Client: The target is an HTH crp-type domain-containing protein from an unclassified Tenacibaculum, possibly just one domain of it: MDKRLFEYLKLYTQKKNTNVIKLSHNELSKEIGTTREVISKILKQFELSGIVKLQFKQIELCKTDAYLE

The starting binder is a nanobody, numbered sequentially along its chain: QVQLQESGGGLVQAGGSLRLSCAASGNISNINSYGWYRQAPGKEREFVAGIYNGLKFYADSVKGRFTISRDNAKNTVYLQMNSLKPEDTAVYYCAALDSATGETYWGQGTQVTVSS

Predicted starting complex, target first:
Amino acid sequence: MDKRLFEYLKLYTQKKNTNVIKLSHNELSKEIGTTREVISKILKQFELSGIVKLQFKQIELCKTDAYLE
Amino acid sequence: QVQLQESGGGLVQAGGSLRLSCAASGNISNINSYGWYRQAPGKEREFVAGIYNGLKFYADSVKGRFTISRDNAKNTVYLQMNSLKPEDTAVYYCAALDSATGETYWGQGTQVTVSS
């Protein structure tokens, strides 16, 4: 699930030519096909490790040179 | 629960190096996210470096000088700090997140002091 979310965020930023995802956790859960709670837990892990910055009504994807396995 | 124990801090001259260690113990099977944070006196705690399933991330202020790594056999995360500056002086904290519960665990911190 975390790999699918990470790839979705990357594709979103590429398509929109931005590093900011203006989607709620609930909206993301619907796009990914899971619950809001699962999305929130994964995003919390991403935030702790620096993959994203969680902001009011948006998510900022930080740049990386590697992929999730 | 989960315990995190930092070590490797100390006093070093500017330009020097230190390696911090964060040993994780307890119920660690769901720990996939680790971070190093630091807090200088009178300042807010700030992100330094993180590792998630092999992906590594760095604050802009430490890129090229610090390296995070993980030894899964030892359940230990490291922060190699090179080219240290007085501005790096802080208490360094290790943090880990349990993916099943969403709980975040913090170590007690280790002091790094960089003298000019």

Where does it sit?

Consultant: On the target's helical residues Asp2, Phe6, Lys41 and Lys44 through Ser49, and its loop residues Gly50, Ile51, Lys63, Ala66, Leu68 and Glu69. All structures and binding effects here are computational predictions, with nothing measured. Each mutant is compared with the reference, the best design so far.

Client: What do the binder mutations S33G and F57R do?

Consultant: Ser33 in CDR1 hydrogen-bonds to the target's Gln45 backbone, and Phe57 in CDR2 lies against its Gly50, Ile51 and Thr64. Computed binding hardly moves, so the reference stays. Gly33 makes little contact. Arg57 bonds to the target's Gly50 backbone but sits near its Lys53, where repulsion may offset the gain.

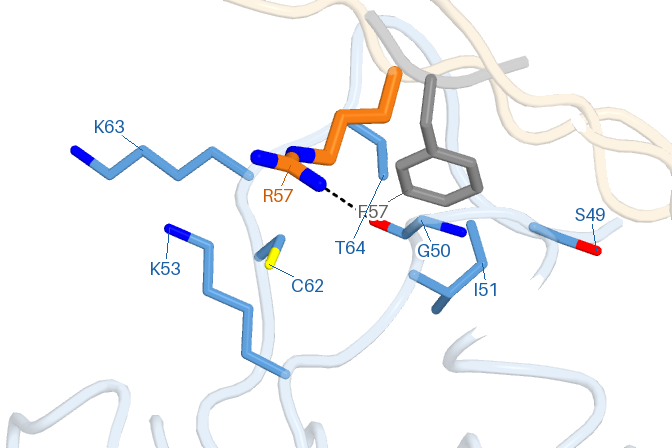
F57R with target Gly50, Ile51 and Lys53; close-ups show old side chains gray, new ones orange and target residues blue. Each close-up shows one of several predicted models, with close polar atoms joined by dashes; only those that persist from model to model count as bonds in the text.

Client: And Y52I?

Consultant: Tyr52 in CDR2 hydrogen-bonds to the target's Asp2 and nestles against its Gln45, Phe46, Ile51 and Leu68. Computed binding drops sharply, and no reliable pose emerges. Isoleucine probably cannot replace either the ring's broad surface or its hydroxyl.

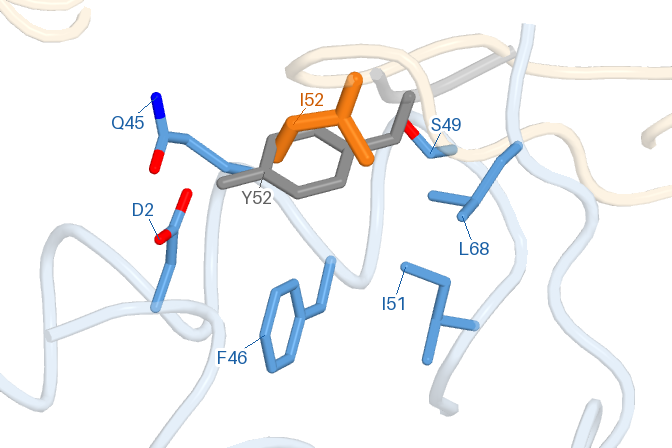
Y52I with target Asp2, Phe46 and Leu68.

Client: What about Y52R with L97F?

Consultant: Besides the same tyrosine, this replaces CDR3's Leu97, which rests on the target's Lys44 and Gln45. Computed binding goes far down, with no dependable placement. Arginine could in principle pair with target Asp2, but may suit the nonpolar neighbors poorly; the mutations' effects are not separated.

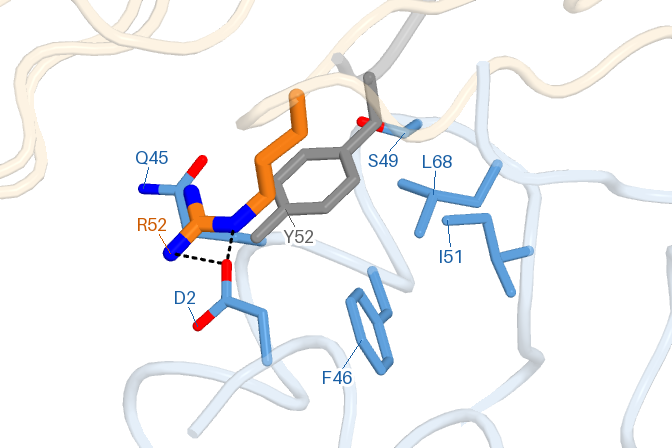
Y52R with target Asp2, Phe46 and Ile51.

Client: How does S33A with F57N fare?

Consultant: Ser33 again gives up its bond to target Gln45, and Phe57 its ring against target Gly50, Ile51 and Thr64. Computed binding goes up, making this the reference. Ala33 still touches Gln45, while Asn57 bonds to the target's Ser49 backbone and contacts its Gly50 and Lys63. A compact polar group may suit that exposed backbone, though either mutation could be responsible.

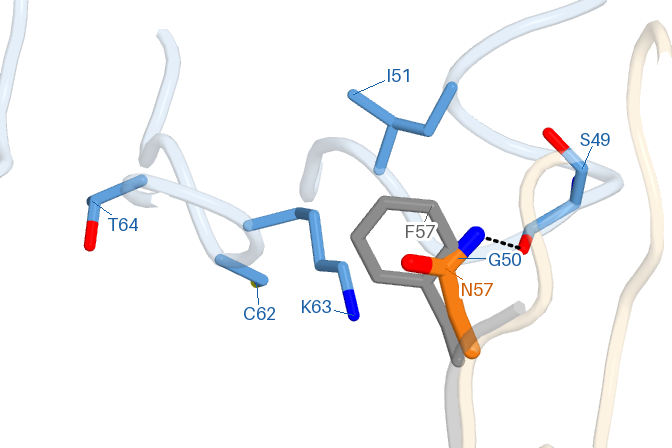
F57N with target Ser49, Gly50 and Lys63.

Client: What happens with Y34V?

Consultant: Tyr34 in CDR1 only grazes the target's Leu48 and Ser49. Computed binding rises, and Val34 joins the reference. It grazes the same residues, and binder Asn57 loses touch with target Lys63, so the contacts don't explain the gain.

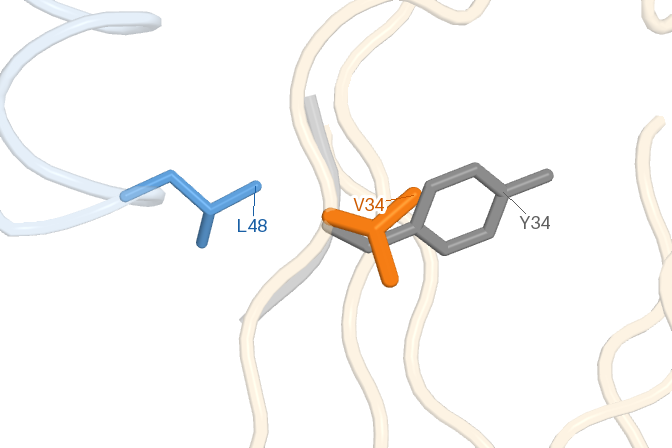
Y34V with target Leu48.

Client: And G35K with S99R?

Consultant: Gly35 in CDR1 just brushes the target's Leu48, and Ser99 in CDR3 its Lys41 and Gln45. The result is a steep fall in computed binding, without a trustworthy pose. Lysine may be too long for that space, or arginine may repel target Lys41.

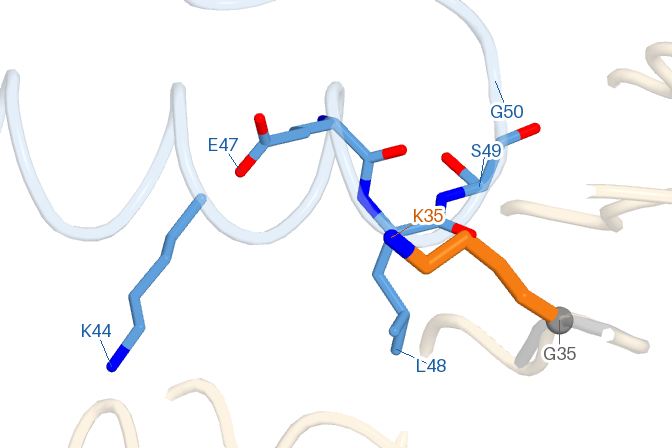
G35K laid onto the reference pose, with target Lys44, Glu47 and Leu48.

Client: What about G50L with L97I?

Consultant: The binder's own Gly50, in CDR2, has slight contact with target Ser49, while Leu97 leans on target Lys44 and Gln45. Computed binding goes down heavily, and the placement is uncertain. Leucine may not fit where glycine sits, although isoleucine's different branching could also matter.

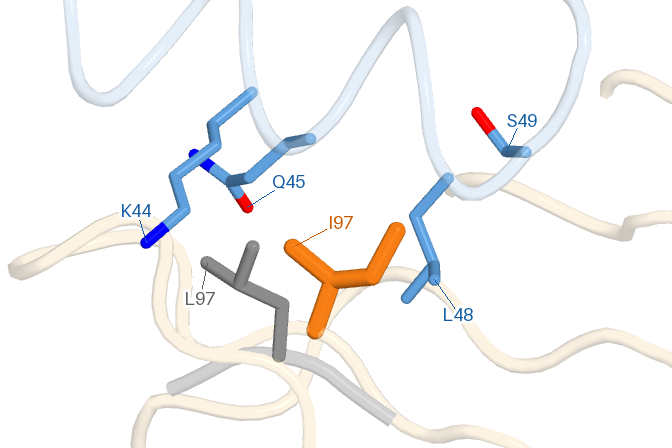
L97I laid onto the reference pose, with target Lys44, Gln45 and Leu48.

Client: What does N57F do?

Consultant: It exchanges asparagine, bonded to the target's Ser49 backbone and touching its Gly50, for the starting residue. Computed binding goes down. The ring regains target Ile51 and Thr64, but binder Leu55 loses target Ile51 and Lys63, and the backbone of binder Lys56 loses its bond to Lys63. This isolates a preference for asparagine, perhaps because it lets the neighboring residues settle closer.

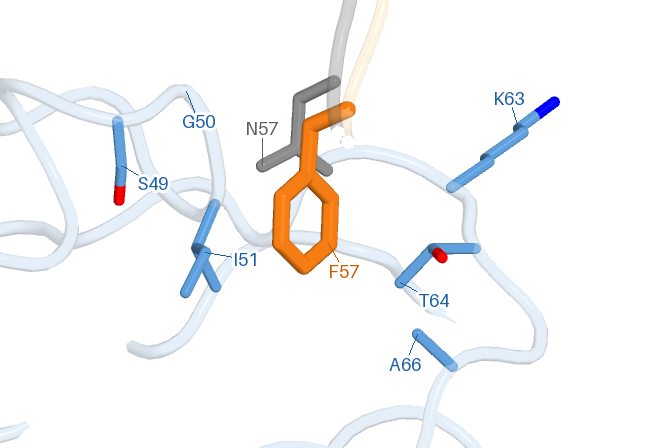
N57F with target Ser49, Gly50, Ile51 and Thr64.

Client: And V34N with Y52S?

Consultant: Val34 skims the target's Leu48 and Ser49, while Tyr52 spans its patch from Asp2 to Leu68. Computed binding falls a long way. Asn34 remains peripheral, and Ser52 scarcely reaches the patch. Binder Asn53 bonds to Asp2, but that apparently cannot make up for the missing ring.

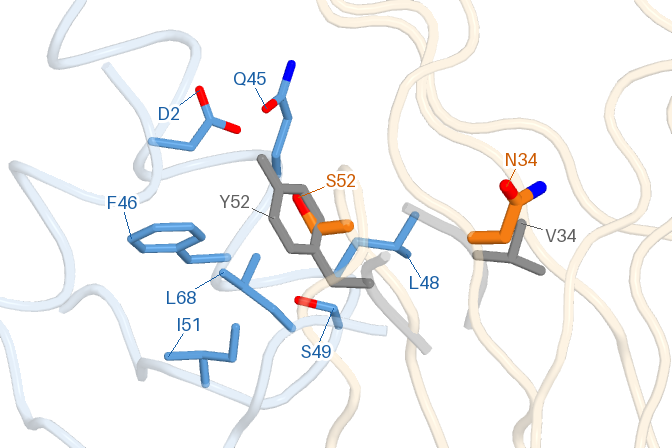
Y52S and V34N with target Asp2, Phe46 and Leu48.

Client: How about G50R with A96Y?

Consultant: Binder Gly50 lightly touches target Ser49, and Ala96 in CDR3 lightly touches target Leu48. Down goes computed binding, by a wide margin, with no credible pose. Both mutations add considerable bulk, so crowding at either position is plausible.

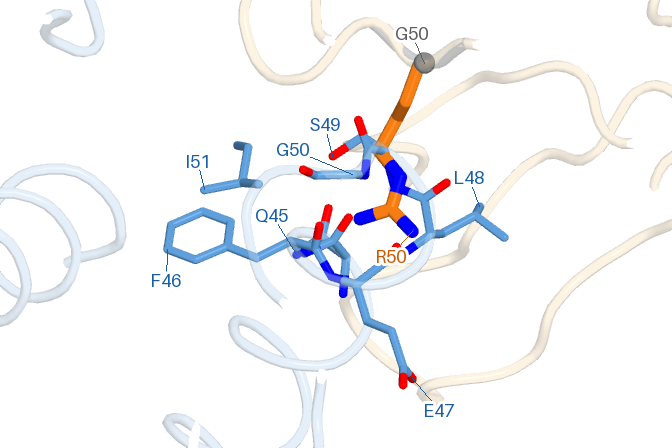
G50R laid onto the reference pose, with target Leu48, Ser49 and Gly50.

Client: What if Y52I is paired with L97F?

Consultant: These replace the tyrosine bonded to target Asp2 and the leucine against target Lys44 and Gln45. Computed binding is much lower. Ile52 touches target Gln45, Phe46 and Ser49 but misses Asp2, Ile51 and Leu68. Phe97 adds contact with target Lys41, while binder Gly102 loses its backbone bond to Lys44. Since Y52I alone is already costly, phenylalanine's share is unclear.

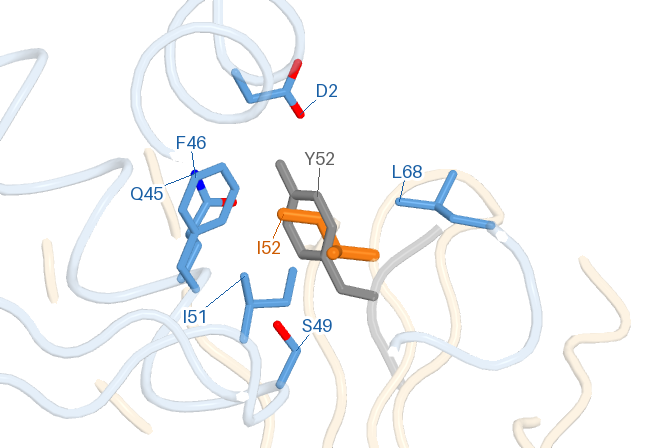
Y52I with target Gln45, Phe46 and Ser49.

Client: And Y52D alone?

Consultant: This removes the ring lying on target Phe46, Ile51 and Leu68, along with its bond to Asp2. Computed binding plunges. The pose shifts: Asp52 bonds to target Ser49, and the binder's framework Tyr37 trades the target's Leu48 backbone for Glu47. A negative charge probably suits neither Asp2 nor the nonpolar patch.

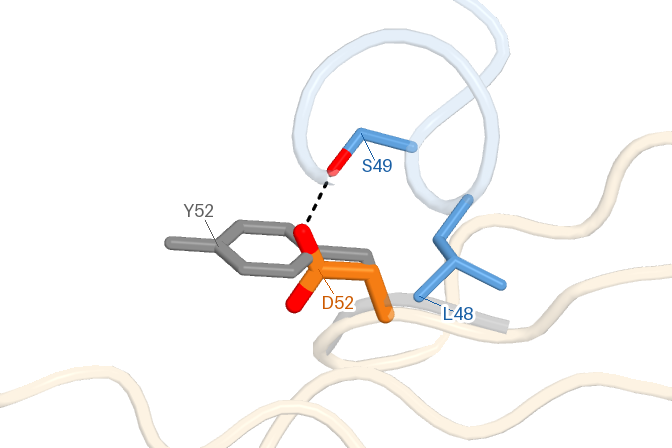
Y52D with target Leu48 and Ser49, the old binder laid onto the new pose.

Client: What about Y52N?

Consultant: The same tyrosine contacts are at stake, now with a neutral replacement. Computed binding again goes far down. Asn52 hardly reaches target Asp2, Gln45, Phe46 or Ser49, suggesting that lost size and shape matter even without an added charge.

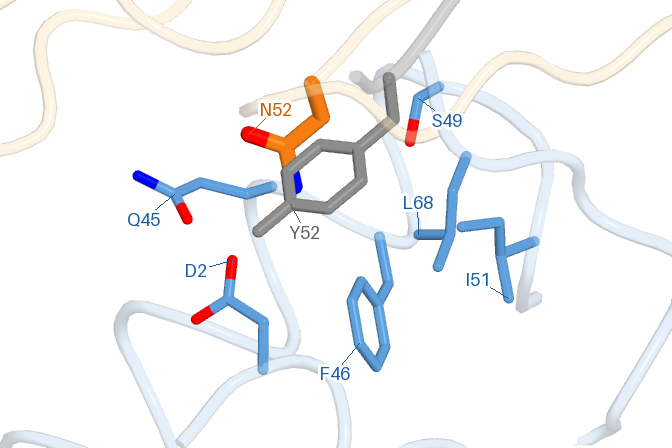
Y52N with target Asp2, Gln45 and Phe46.

Client: What does A95P do?

Consultant: Ala95 in CDR3 sits against the target's Leu48. Computed binding is essentially unchanged, and the reference keeps alanine. Proline makes only faint contact with Leu48, and binder Ala100 and Gly102 lose their backbone bonds to target Lys41 and Lys44. New contacts, including binder Tyr37's bond to the target's Glu47 backbone, may compensate.

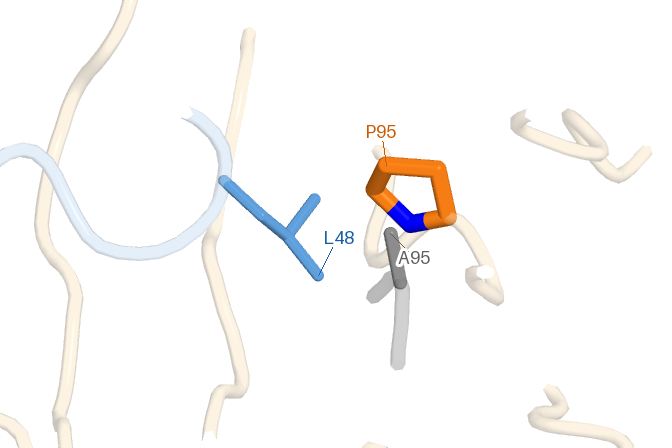
A95P with target Leu48.

Client: And G50T together with A95P?

Consultant: Binder Gly50 borders target Ser49, and Ala95 meets target Leu48. There is a large drop in computed binding, and no convincing pose. Because A95P alone is neutral, threonine is the likely cause, suggesting little room at binder position 50.

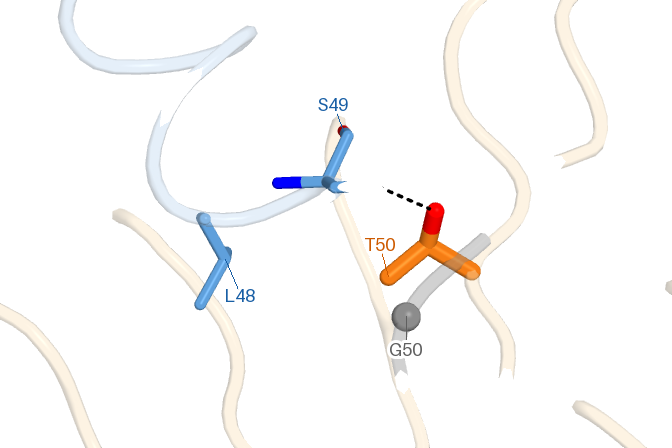
G50T with target Leu48 and Ser49.

Client: How does N57T with A95F do?

Consultant: Asn57 bonds to the target's Ser49 backbone, and Ala95 touches its Leu48. Computed binding declines. Thr57 keeps contact with target Gly50 but lacks the bond, and Phe95 stays on Leu48. Binder Lys56 also loses its backbone bond to target Lys63. The missing bonds may explain it, though phenylalanine's bulk could contribute.

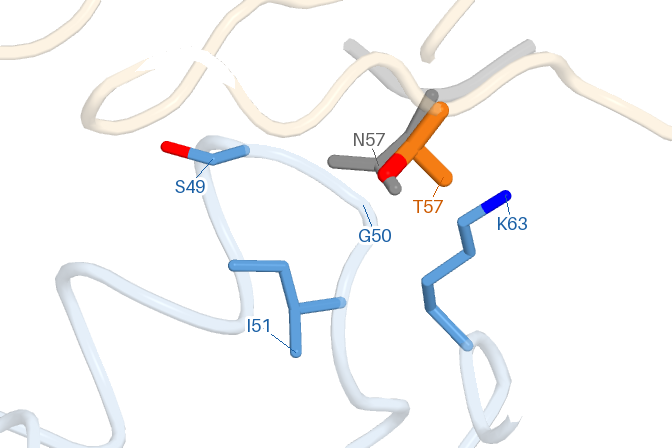
N57T with target Ser49, Gly50 and Lys63.

Client: What about N53R with L97V?

Consultant: Asn53 in CDR2 only brushes target Asp2, and Leu97 rests on target Lys44 and Gln45. Computed binding goes up, and both mutations enter the reference. Arg53 forms a salt bridge with Asp2, Val97 adds contact with target Leu48, and binder Thr104 gains a hydrogen bond to Lys44. Charge pairing and a closer CDR3 fit are both plausible, and neither can take sole credit.

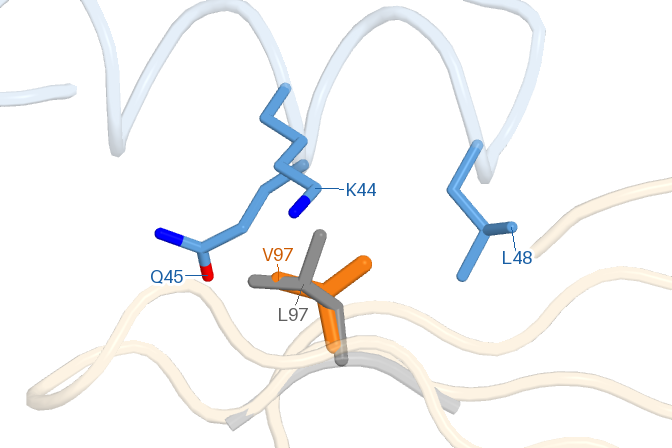
L97V with target Lys44, Gln45 and Leu48.

Client: And Y52L with V97L?

Consultant: Tyr52 covers the target patch from Asp2 to Leu68, and Val97 contacts target Lys44, Gln45 and Leu48. Computed binding goes down, so the reference stands. Leu52 keeps Phe46 and Leu68 but loses Asp2, Gln45 and Ile51. Leu97 misses Leu48, and binder Thr104's bond to Lys44 disappears. Leucine seems to replace only part of the tyrosine's packing, though either mutation could contribute.

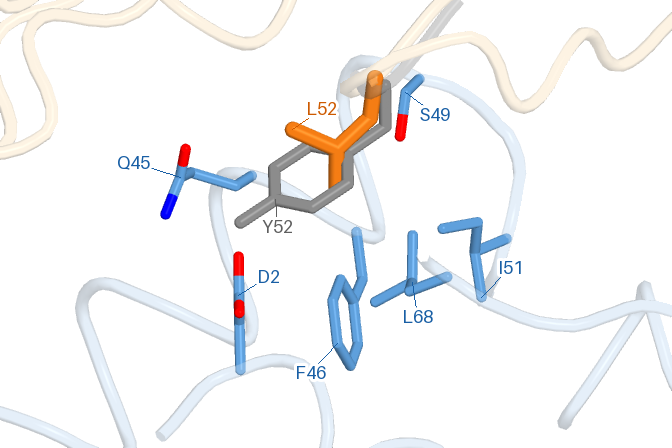
Y52L with target Asp2, Phe46 and Leu68.

Client: Which design is best overall?

Consultant: The one carrying S33A, Y34V, N53R, F57N and L97V. Its computed binding is far above the start's, and its interface is confidently predicted: QVQLQESGGGLVQAGGSLRLSCAASGNISNINAVGWYRQAPGKEREFVAGIYRGLKNYADSVKGRFTISRDNAKNTVYLQMNSLKPEDTAVYYCAAVDSATGETYWGQGTQVTVSS

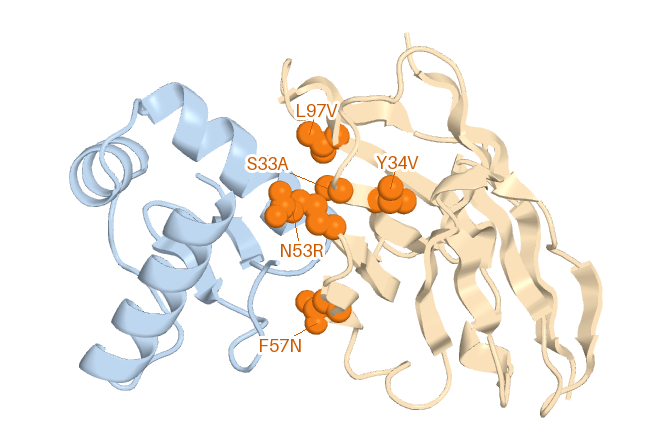
The final complex, with target pale blue, binder pale orange and side chains that differ from the start as orange spheres.

Client: So what does this target want from a binder?

Consultant: The predictions favor Tyr52 above all, with its ring on the target's Gln45, Phe46, Ile51 and Leu68 and a hydrogen bond to Asp2. Every mutant replacing it lowers computed binding. Nearby, binder Leu55 supplies nonpolar contact with target Phe6, Ile51 and Leu68, while framework Tyr37 and Phe47 cover the target's Leu48 through Gly50. CDR3 hydrogen-bonds to target Lys41 and Lys44.

They also favor valine over tyrosine at binder position 34 and asparagine over phenylalanine at 57, although Asn57's bond to target Ser49 is not evident in the final model. Positive Arg53 facing target Asp2 and compact Val97 against its helix are supported as a pair, and Ala33 only alongside Asn57.

The predictions argue against smaller or charged residues at binder position 52, and for keeping the binder's Gly50. Bulky replacements at 35, 96 and 99 also look risky, though each appears only with another mutation.